Engineer: The target is a bacterial carboxymethylenebutenolidase: MTSEDLRRRRLEVLEAHFQSEVDHDWDECLGTFHDVPRYEIVPTGKIHEGRDAVRAYHVGQRDAFPDQHHEHVRIHVADDDTIVTEFDLVGTNTGPFMGLAATGRAFRVPVVAIFSFEGDRITNERVYLDVASLVRQIGRTELLPLIGVENFAAAEMR

The starting minibinder is: SPNVTEEEVERKARELFKKMSGIPPDQEEFDEKELRAFLEFKGKVLDAFGGDLNKVMAYLEKNLQ

The predicted pose of the binder on its target:
């Protein structure tokens, strides 16, 4: 297989990955990852490792923001099995978020998501976003002092 | 810290947690899931303010206004 063929397949995997998140198809989403998926939320220090943890994270996010989706996607292919994506993450808080009642308010935040690959499978997704901006937009300013404090159990208890 | 006790913080933290979580204010007992979420919330608030009960109480009161 040529390096150009591998690049094309990786871009197809990313497209399937993004679409699966919009469709809430977590079997398809996990299928784009390698055997032990890893998902990092850099601003909070949260790391979800393994299929169950990654699924629970995605389910919780879509419970809180069922309409969450990506807009204005830009893709930068790097030479070291890494693809960097930029997009606007958009959603509306219509379900419980971190155990808190929905506010009905929308958010839009720019995101950088860095995807590491082995072959045509994602080994790690590392996400950078302004969590304070997201929290402020949905009207949950009480969470501002809590950003970056340990919150593993809150995500799983959803 | 001379005026704020752990008991006062506990009561105010429960009040704010109920408000944010949509739990009725007159519900006296948390179920198992609610209790775990509350203890995590309280722990995060304490950690965010370095265990300073005056700062914690100020935070709780501000967000109940």
């Amino acid at each position: 297989m040529t390096s150009e063929d591998l690049r094309r397949r990786r871009l197809e995997v990313l497209e399937a990955h993004f679409q699966s998140e919009v469709d809430h198809d977590w079997d398809e989403c996990l299928g784009t990852f390698h055997d032990v998926p890893r998902y990092e939320i850099v601003p909070t220090g949260k790391i979800h490792e393994g299929r169950d943890a990654v699924r629970a994270y995605h389910v919780g996010q879509r419970d809180a923001f069922p309409d969450q989706h990506h807009e204005h996607v830009r893709i930068h292919v790097a030479d070291d099995d890494t693809i960097v994506t930029e997009f606007d993450l958009v959603g509306t808080n219509t379900g419980p978020f971190m155990g808190l009642a929905a506010t009905g308010r929308a958010f839009r935040v720019p995101v950088v998501a860095i995807f590491s690959f082995e072959g045509d499978r994602i080994t790690n997704e590392r996400v950078y976003l302004d969590v304070a901006s997201l929290v402020r937009q949905i009207g949950r300013t009480e969470l501002l002092p809590l950003i970056g404090v340990e919150n593993f159990a809150a995500a799983e208890m959803r | 810290s001379p005026n704020v006790t752990e008991e006062e913080v506990e009561r105010k933290a429960r009040e704010l947690f109920k408000k944010m979580s949509g739990i009725p204010p007159d519900q006296e007992e948390f179920d198992e899931k609610e209790l775990r979420a509350f203890l995590e919330f309280k722990g995060k608030v304490l950690d965010a303010f370095g265990g300073d009960l005056n700062k914690v109480m100020a935070y709780l009161e501000k967000n109940l206004q």

Analyst: Every structure and outcome here is a computational prediction, with no experiment to confirm it.

Engineer: The first step puts arginine in place of Lys44, which sits on the binder's second helix against the target's Asn151. What happens?

Analyst: The modelled interface is essentially unchanged, so the starting design remains the parent, the one each mutation is made on. Arginine's contacts cannot be assigned with confidence.

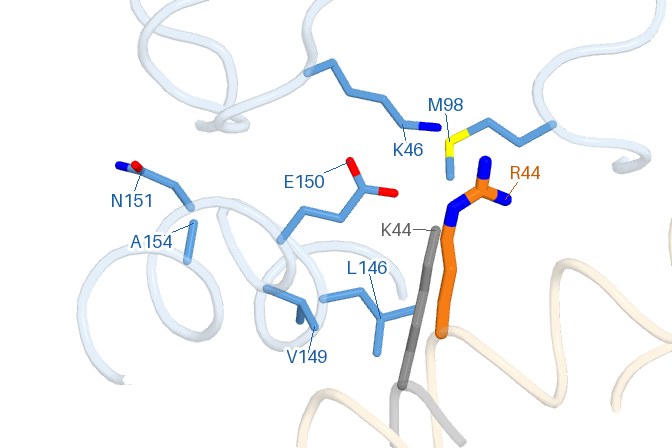
Arginine (orange) in place of the binder's Lys44 (gray), with target residues in blue, including Met98, Leu146 and Asn151. These views use one predicted model apiece and draw its polar contacts as dashes; the text goes by what most predictions agree on, which may be fewer bonds.

Engineer: What about aspartate in place of Phe49, a second-helix residue that just grazes the target's Pro145?

Analyst: The predicted effect is negative, and Phe49 stays. The variant's placement is uncertain, though a charge may be unwelcome beside this nonpolar surface.

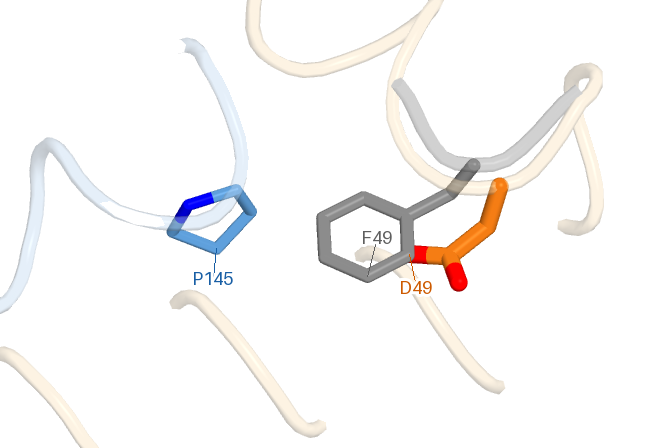
Aspartate in place of Phe49, overlaid on the parent's pose beside the target's Pro145.

Engineer: And glutamine in place of Lys44, the neighbor of the target's Asn151?

Analyst: The modelled interface improves, and this becomes the parent. Gln44 lies against the target's Met98, while the binder's Phe49 gains contact with the target's Leu146. An uncharged side chain probably settles more easily beside methionine.

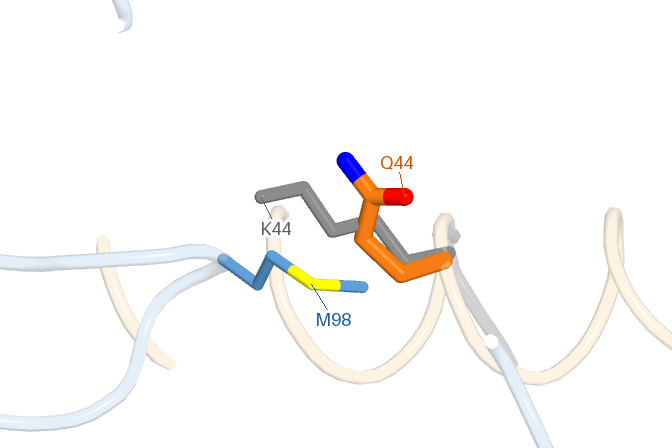
Glutamine in place of Lys44 near the target's Met98, with the earlier binder overlaid on the new pose.

Engineer: Ala37, also on the binder's second helix, touches the target's Gly99. How does asparagine fare in its place?

Analyst: It is computed to be favorable and is carried forward. Asn37 keeps that contact and also reaches the target's Pro96, so the longer side chain seems to cover more of this loop.

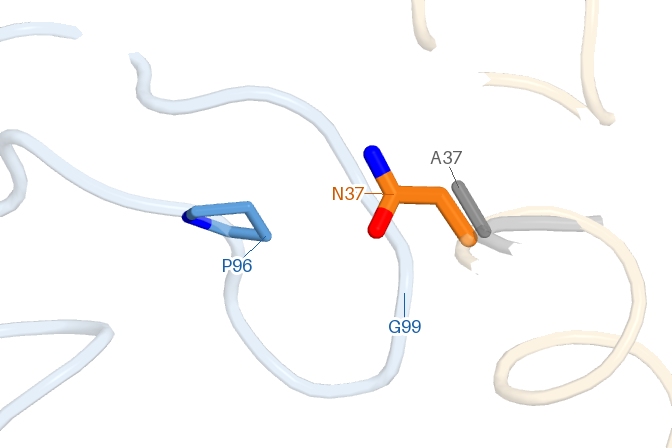
Asparagine in place of Ala37, with the target's Pro96 and Gly99.

Engineer: Next is glutamate in place of Phe49, whose ring now rests on the target's Leu146.

Analyst: The modelled interface deteriorates sharply, and the parent stands. The binder adopts a different pose, with Glu49 only brushing the target's Arg8. Losing the hydrophobic pairing of ring and leucine likely removes an anchor.

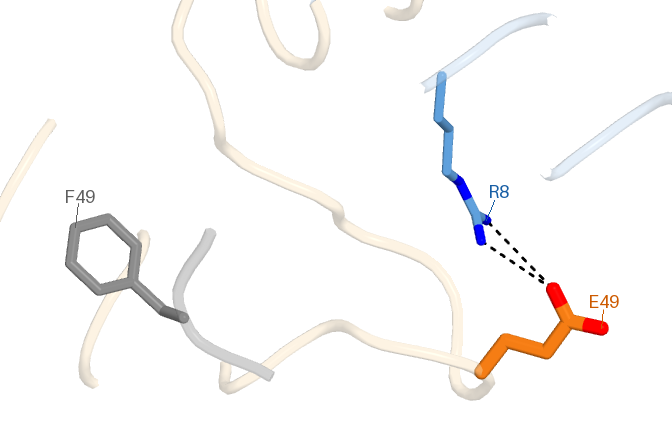
Glutamate in place of Phe49 near the target's Arg8, with the earlier binder overlaid on the new pose.

Engineer: What does histidine do in place of Gln44, which contacts the target's Met98?

Analyst: The predicted effect is positive, so His44 joins Asn37 in the parent. Its partner is still Met98. A flat ring may fit against the sulfur-bearing side chain better than an amide does, although the contacts alone don't show why.

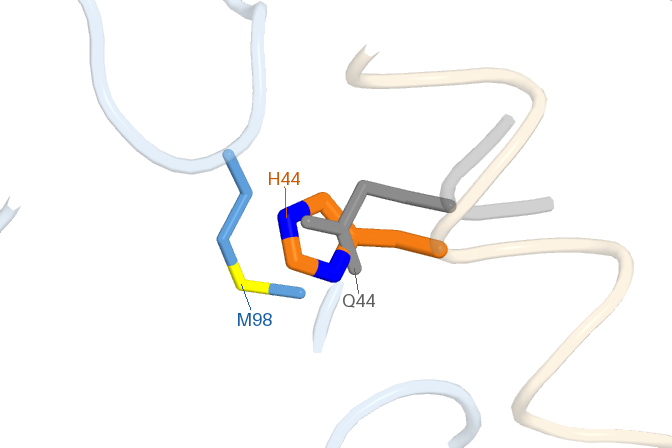
Histidine in place of Gln44, with the target's Met98.

Engineer: One helical turn along, the binder's Ala48 meets the target's Leu146. What about tyrosine in its place?

Analyst: That is computed to be strongly unfavorable and is dropped. Tyr48 touches the target's Pro145, Leu146 and Glu150 and hydrogen bonds to the Pro145 backbone, but the binder's Asn37 loses the target's Pro96. The bulky ring may lever the helix away from that loop, costing more than it gains locally.

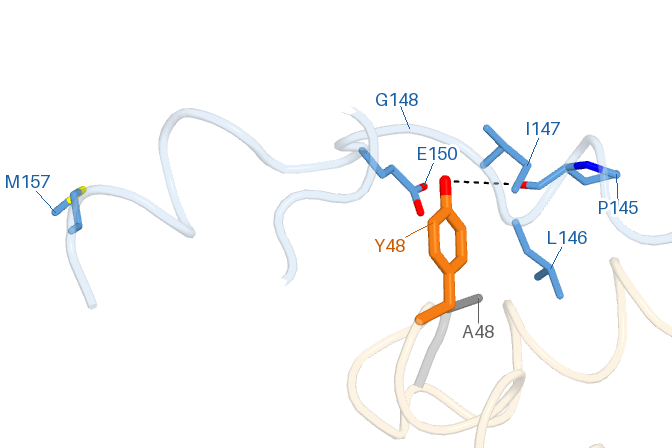
Tyrosine in place of Ala48, with target residues including Pro145, Leu146 and Glu150.

Engineer: How about asparagine in place of Glu40, which lies along the target's Met98 and Gly99 from the same helix?

Analyst: The modelled interface deteriorates, so Glu40 stays. Asn40 retains only Gly99, suggesting that the shorter side chain cannot reach the methionine.

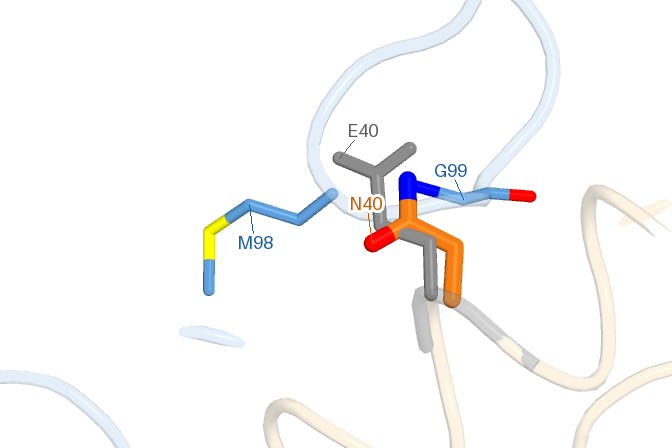
Asparagine in place of Glu40, with the target's Met98 and Gly99.

Engineer: On the binder's third helix, Tyr59 rests on the target's Pro145 and Leu146 and hydrogen bonds to the backbone of its Glu142. What if tryptophan takes its place?

Analyst: The effect is predicted to be negative, and tyrosine is retained. Trp59 keeps both nonpolar contacts but lacks the hydrogen bond, which points to a useful role for the tyrosine hydroxyl.

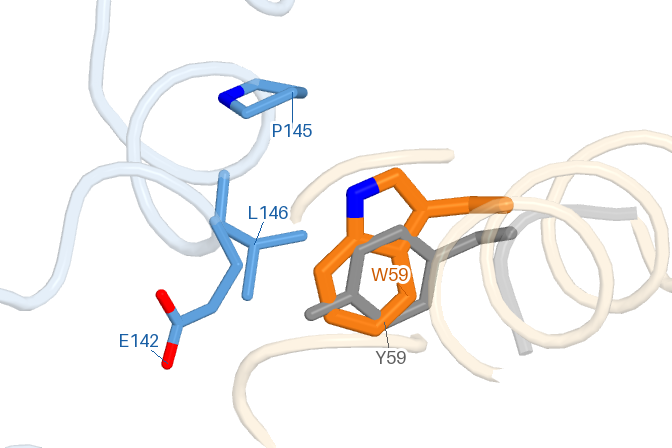
Tryptophan in place of Tyr59, with the target's Glu142, Pro145 and Leu146.

Engineer: And arginine in place of Lys55, a third-helix residue with no consistent target contact?

Analyst: The predicted effect is about neutral, leaving the parent as it is. Arg55 finds no lasting partner either, so exchanging one positive side chain for another presumably matters little here.

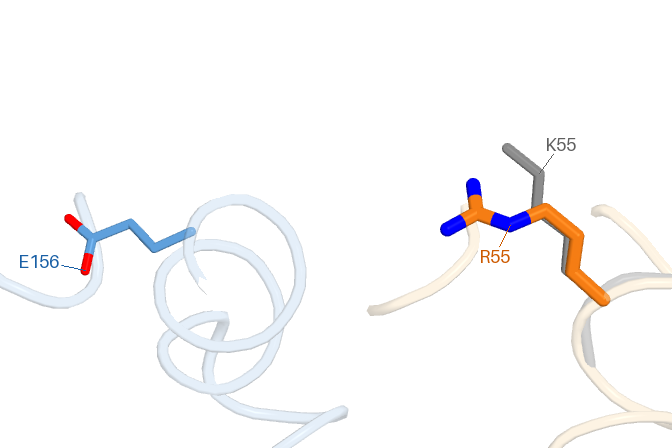
Arginine in place of Lys55, with the target's Glu156.

Engineer: On the binder's first helix, Ser21 lightly touches the target's Leu100 and Ala101. What comes of alanine in its place?

Analyst: The modelled interface deteriorates markedly, and serine stays. Ala21 skims only Ala101, and the binder's Asn37 loses the target's Pro96. The hydroxyl may help position the binder, but such faint contacts don't explain so large an effect.

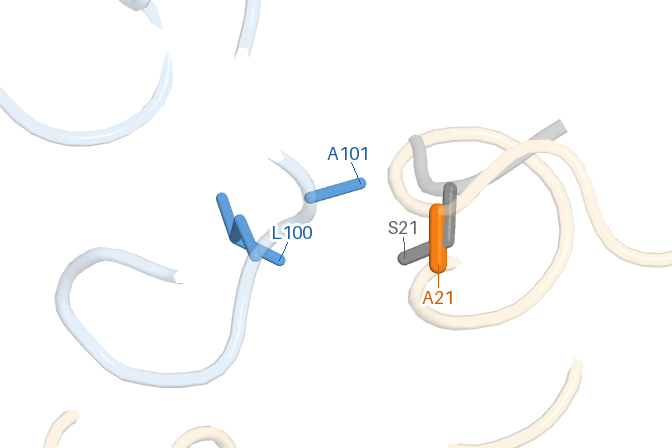
Alanine in place of Ser21, with the target's Leu100 and Ala101.

Engineer: What about glycine in place of Asn63, which just reaches the target's Glu142 from the third helix?

Analyst: It is computed to be unfavorable and is not kept. Gly63 has no persistent target contact, and glycine's flexibility may also loosen the end of the helix.

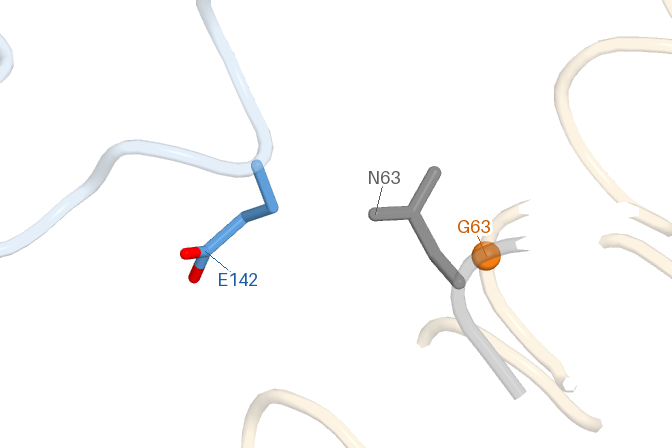
Glycine in place of Asn63, with the target's Glu142.

Engineer: This step puts aspartate in place of Phe49 again, now in a parent where the ring contacts the target's Leu146.

Analyst: The predicted effect is strongly negative, so Phe49 remains. The binder sits differently, and Asp49 has no stable partner on the target. As with glutamate, a carboxylate appears unable to stand in for the hydrophobic ring.

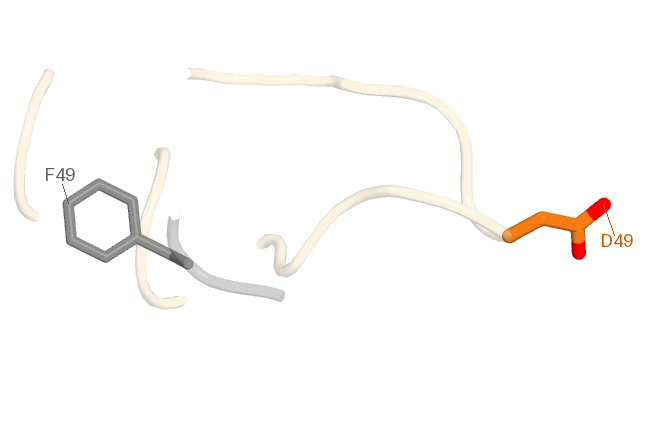
Aspartate in place of Phe49, with the earlier binder overlaid on the new pose and no target residue near enough to draw.

Engineer: Met20, on the binder's first helix, nestles against the target's Leu100 and Glu142, and its backbone hydrogen bonds to the target's Arg140. How does leucine do in its place?

Analyst: The modelled interface improves, and Leu20 enters the parent. The contacts are the same, so they don't settle the reason. Branched, less flexible leucine may fill the space while giving up less freedom of movement.

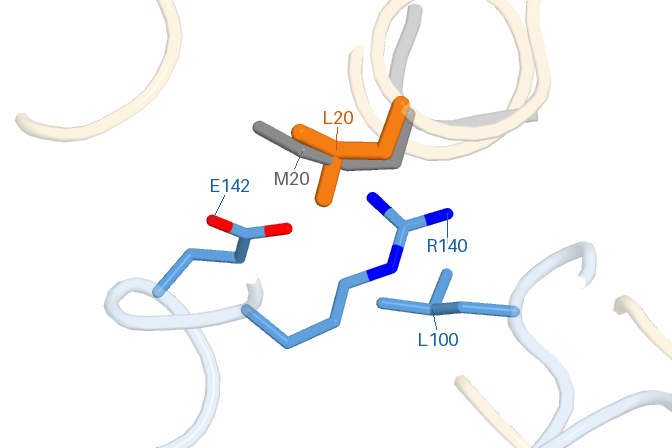
Leucine in place of Met20, with the target's Leu100, Arg140 and Glu142.

Engineer: Then what about histidine in place of Leu20, with those same three target partners?

Analyst: That mutation is computed to be unfavorable, and leucine stays. His20 preserves the contacts and adds hydrogen bonds to the target's Arg140 and Glu142. These probably fail to repay the cost of stripping water from a polar ring beside the target's Leu100.

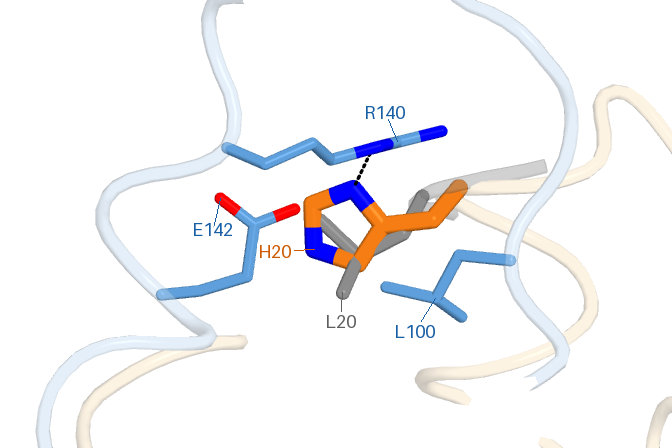
Histidine in place of Leu20, with the target's Leu100, Arg140 and Glu142.

Engineer: And lysine in place of Asn37, which sits against the target's Pro96 and Gly99?

Analyst: The modelled interface deteriorates severely, so Asn37 is kept. Lys37 touches both residues, but the binder's Phe41 loses contact with Gly99. A long, charged side chain may disturb how the helix lies on the loop.

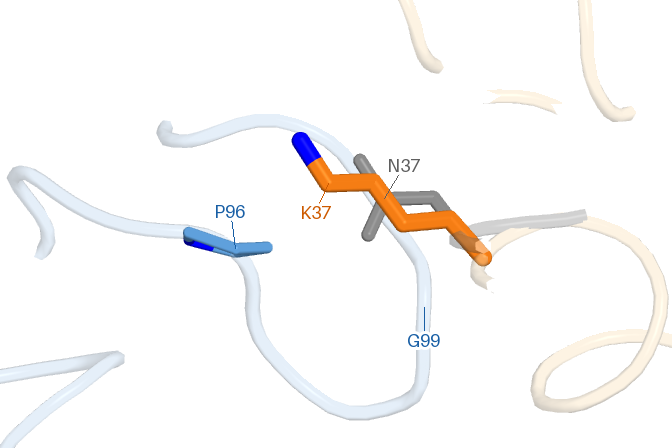
Lysine in place of Asn37, with the target's Pro96 and Gly99.

Engineer: Which design ranks best overall?

Analyst: The one with leucine in place of Met20, asparagine in place of Ala37 and histidine in place of Lys44. Its interface is confidently predicted and ranks far above that of the start: SPNVTEEEVERKARELFKKLSGIPPDQEEFDEKELRNFLEFKGHVLDAFGGDLNKVMAYLEKNLQ

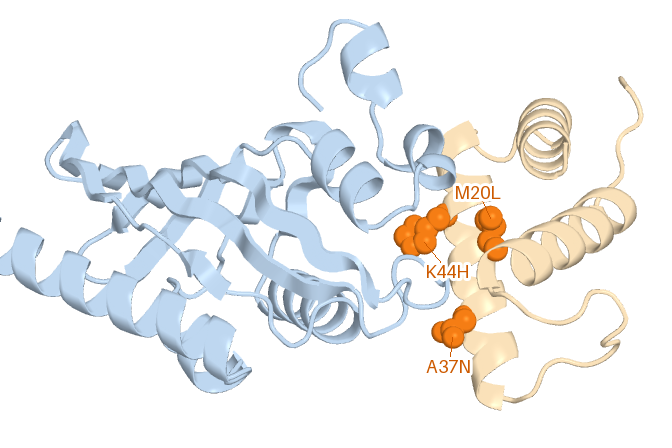
The final complex, with the target pale blue, the binder pale orange and the side chains that differ from the start as orange spheres.

Engineer: So what does this target want from a binder?

Analyst: The predictions favor close coverage of two largely nonpolar patches. At the target's loop from Pro96 to Ala101, they prefer a binder with a compact amide at 37, glutamate's reach at 40, histidine at 44, leucine at 20 and serine at 21. The binder's Phe17 and Phe41 also contact the target's Leu100, though neither is varied.

Around the target's Pro145 and Leu146, they favor a binder with a small residue at 48, a hydrophobic ring at 49 and a hydrogen-bonding tyrosine at 59, alongside the untested Val45.

They disfavor acids at binder position 49, bulk at 48, lysine at 37, alanine at 21 and glycine at 63. Extra hydrogen bonds, as with histidine at 20 or tyrosine at 48, do not by themselves improve the modelled interface.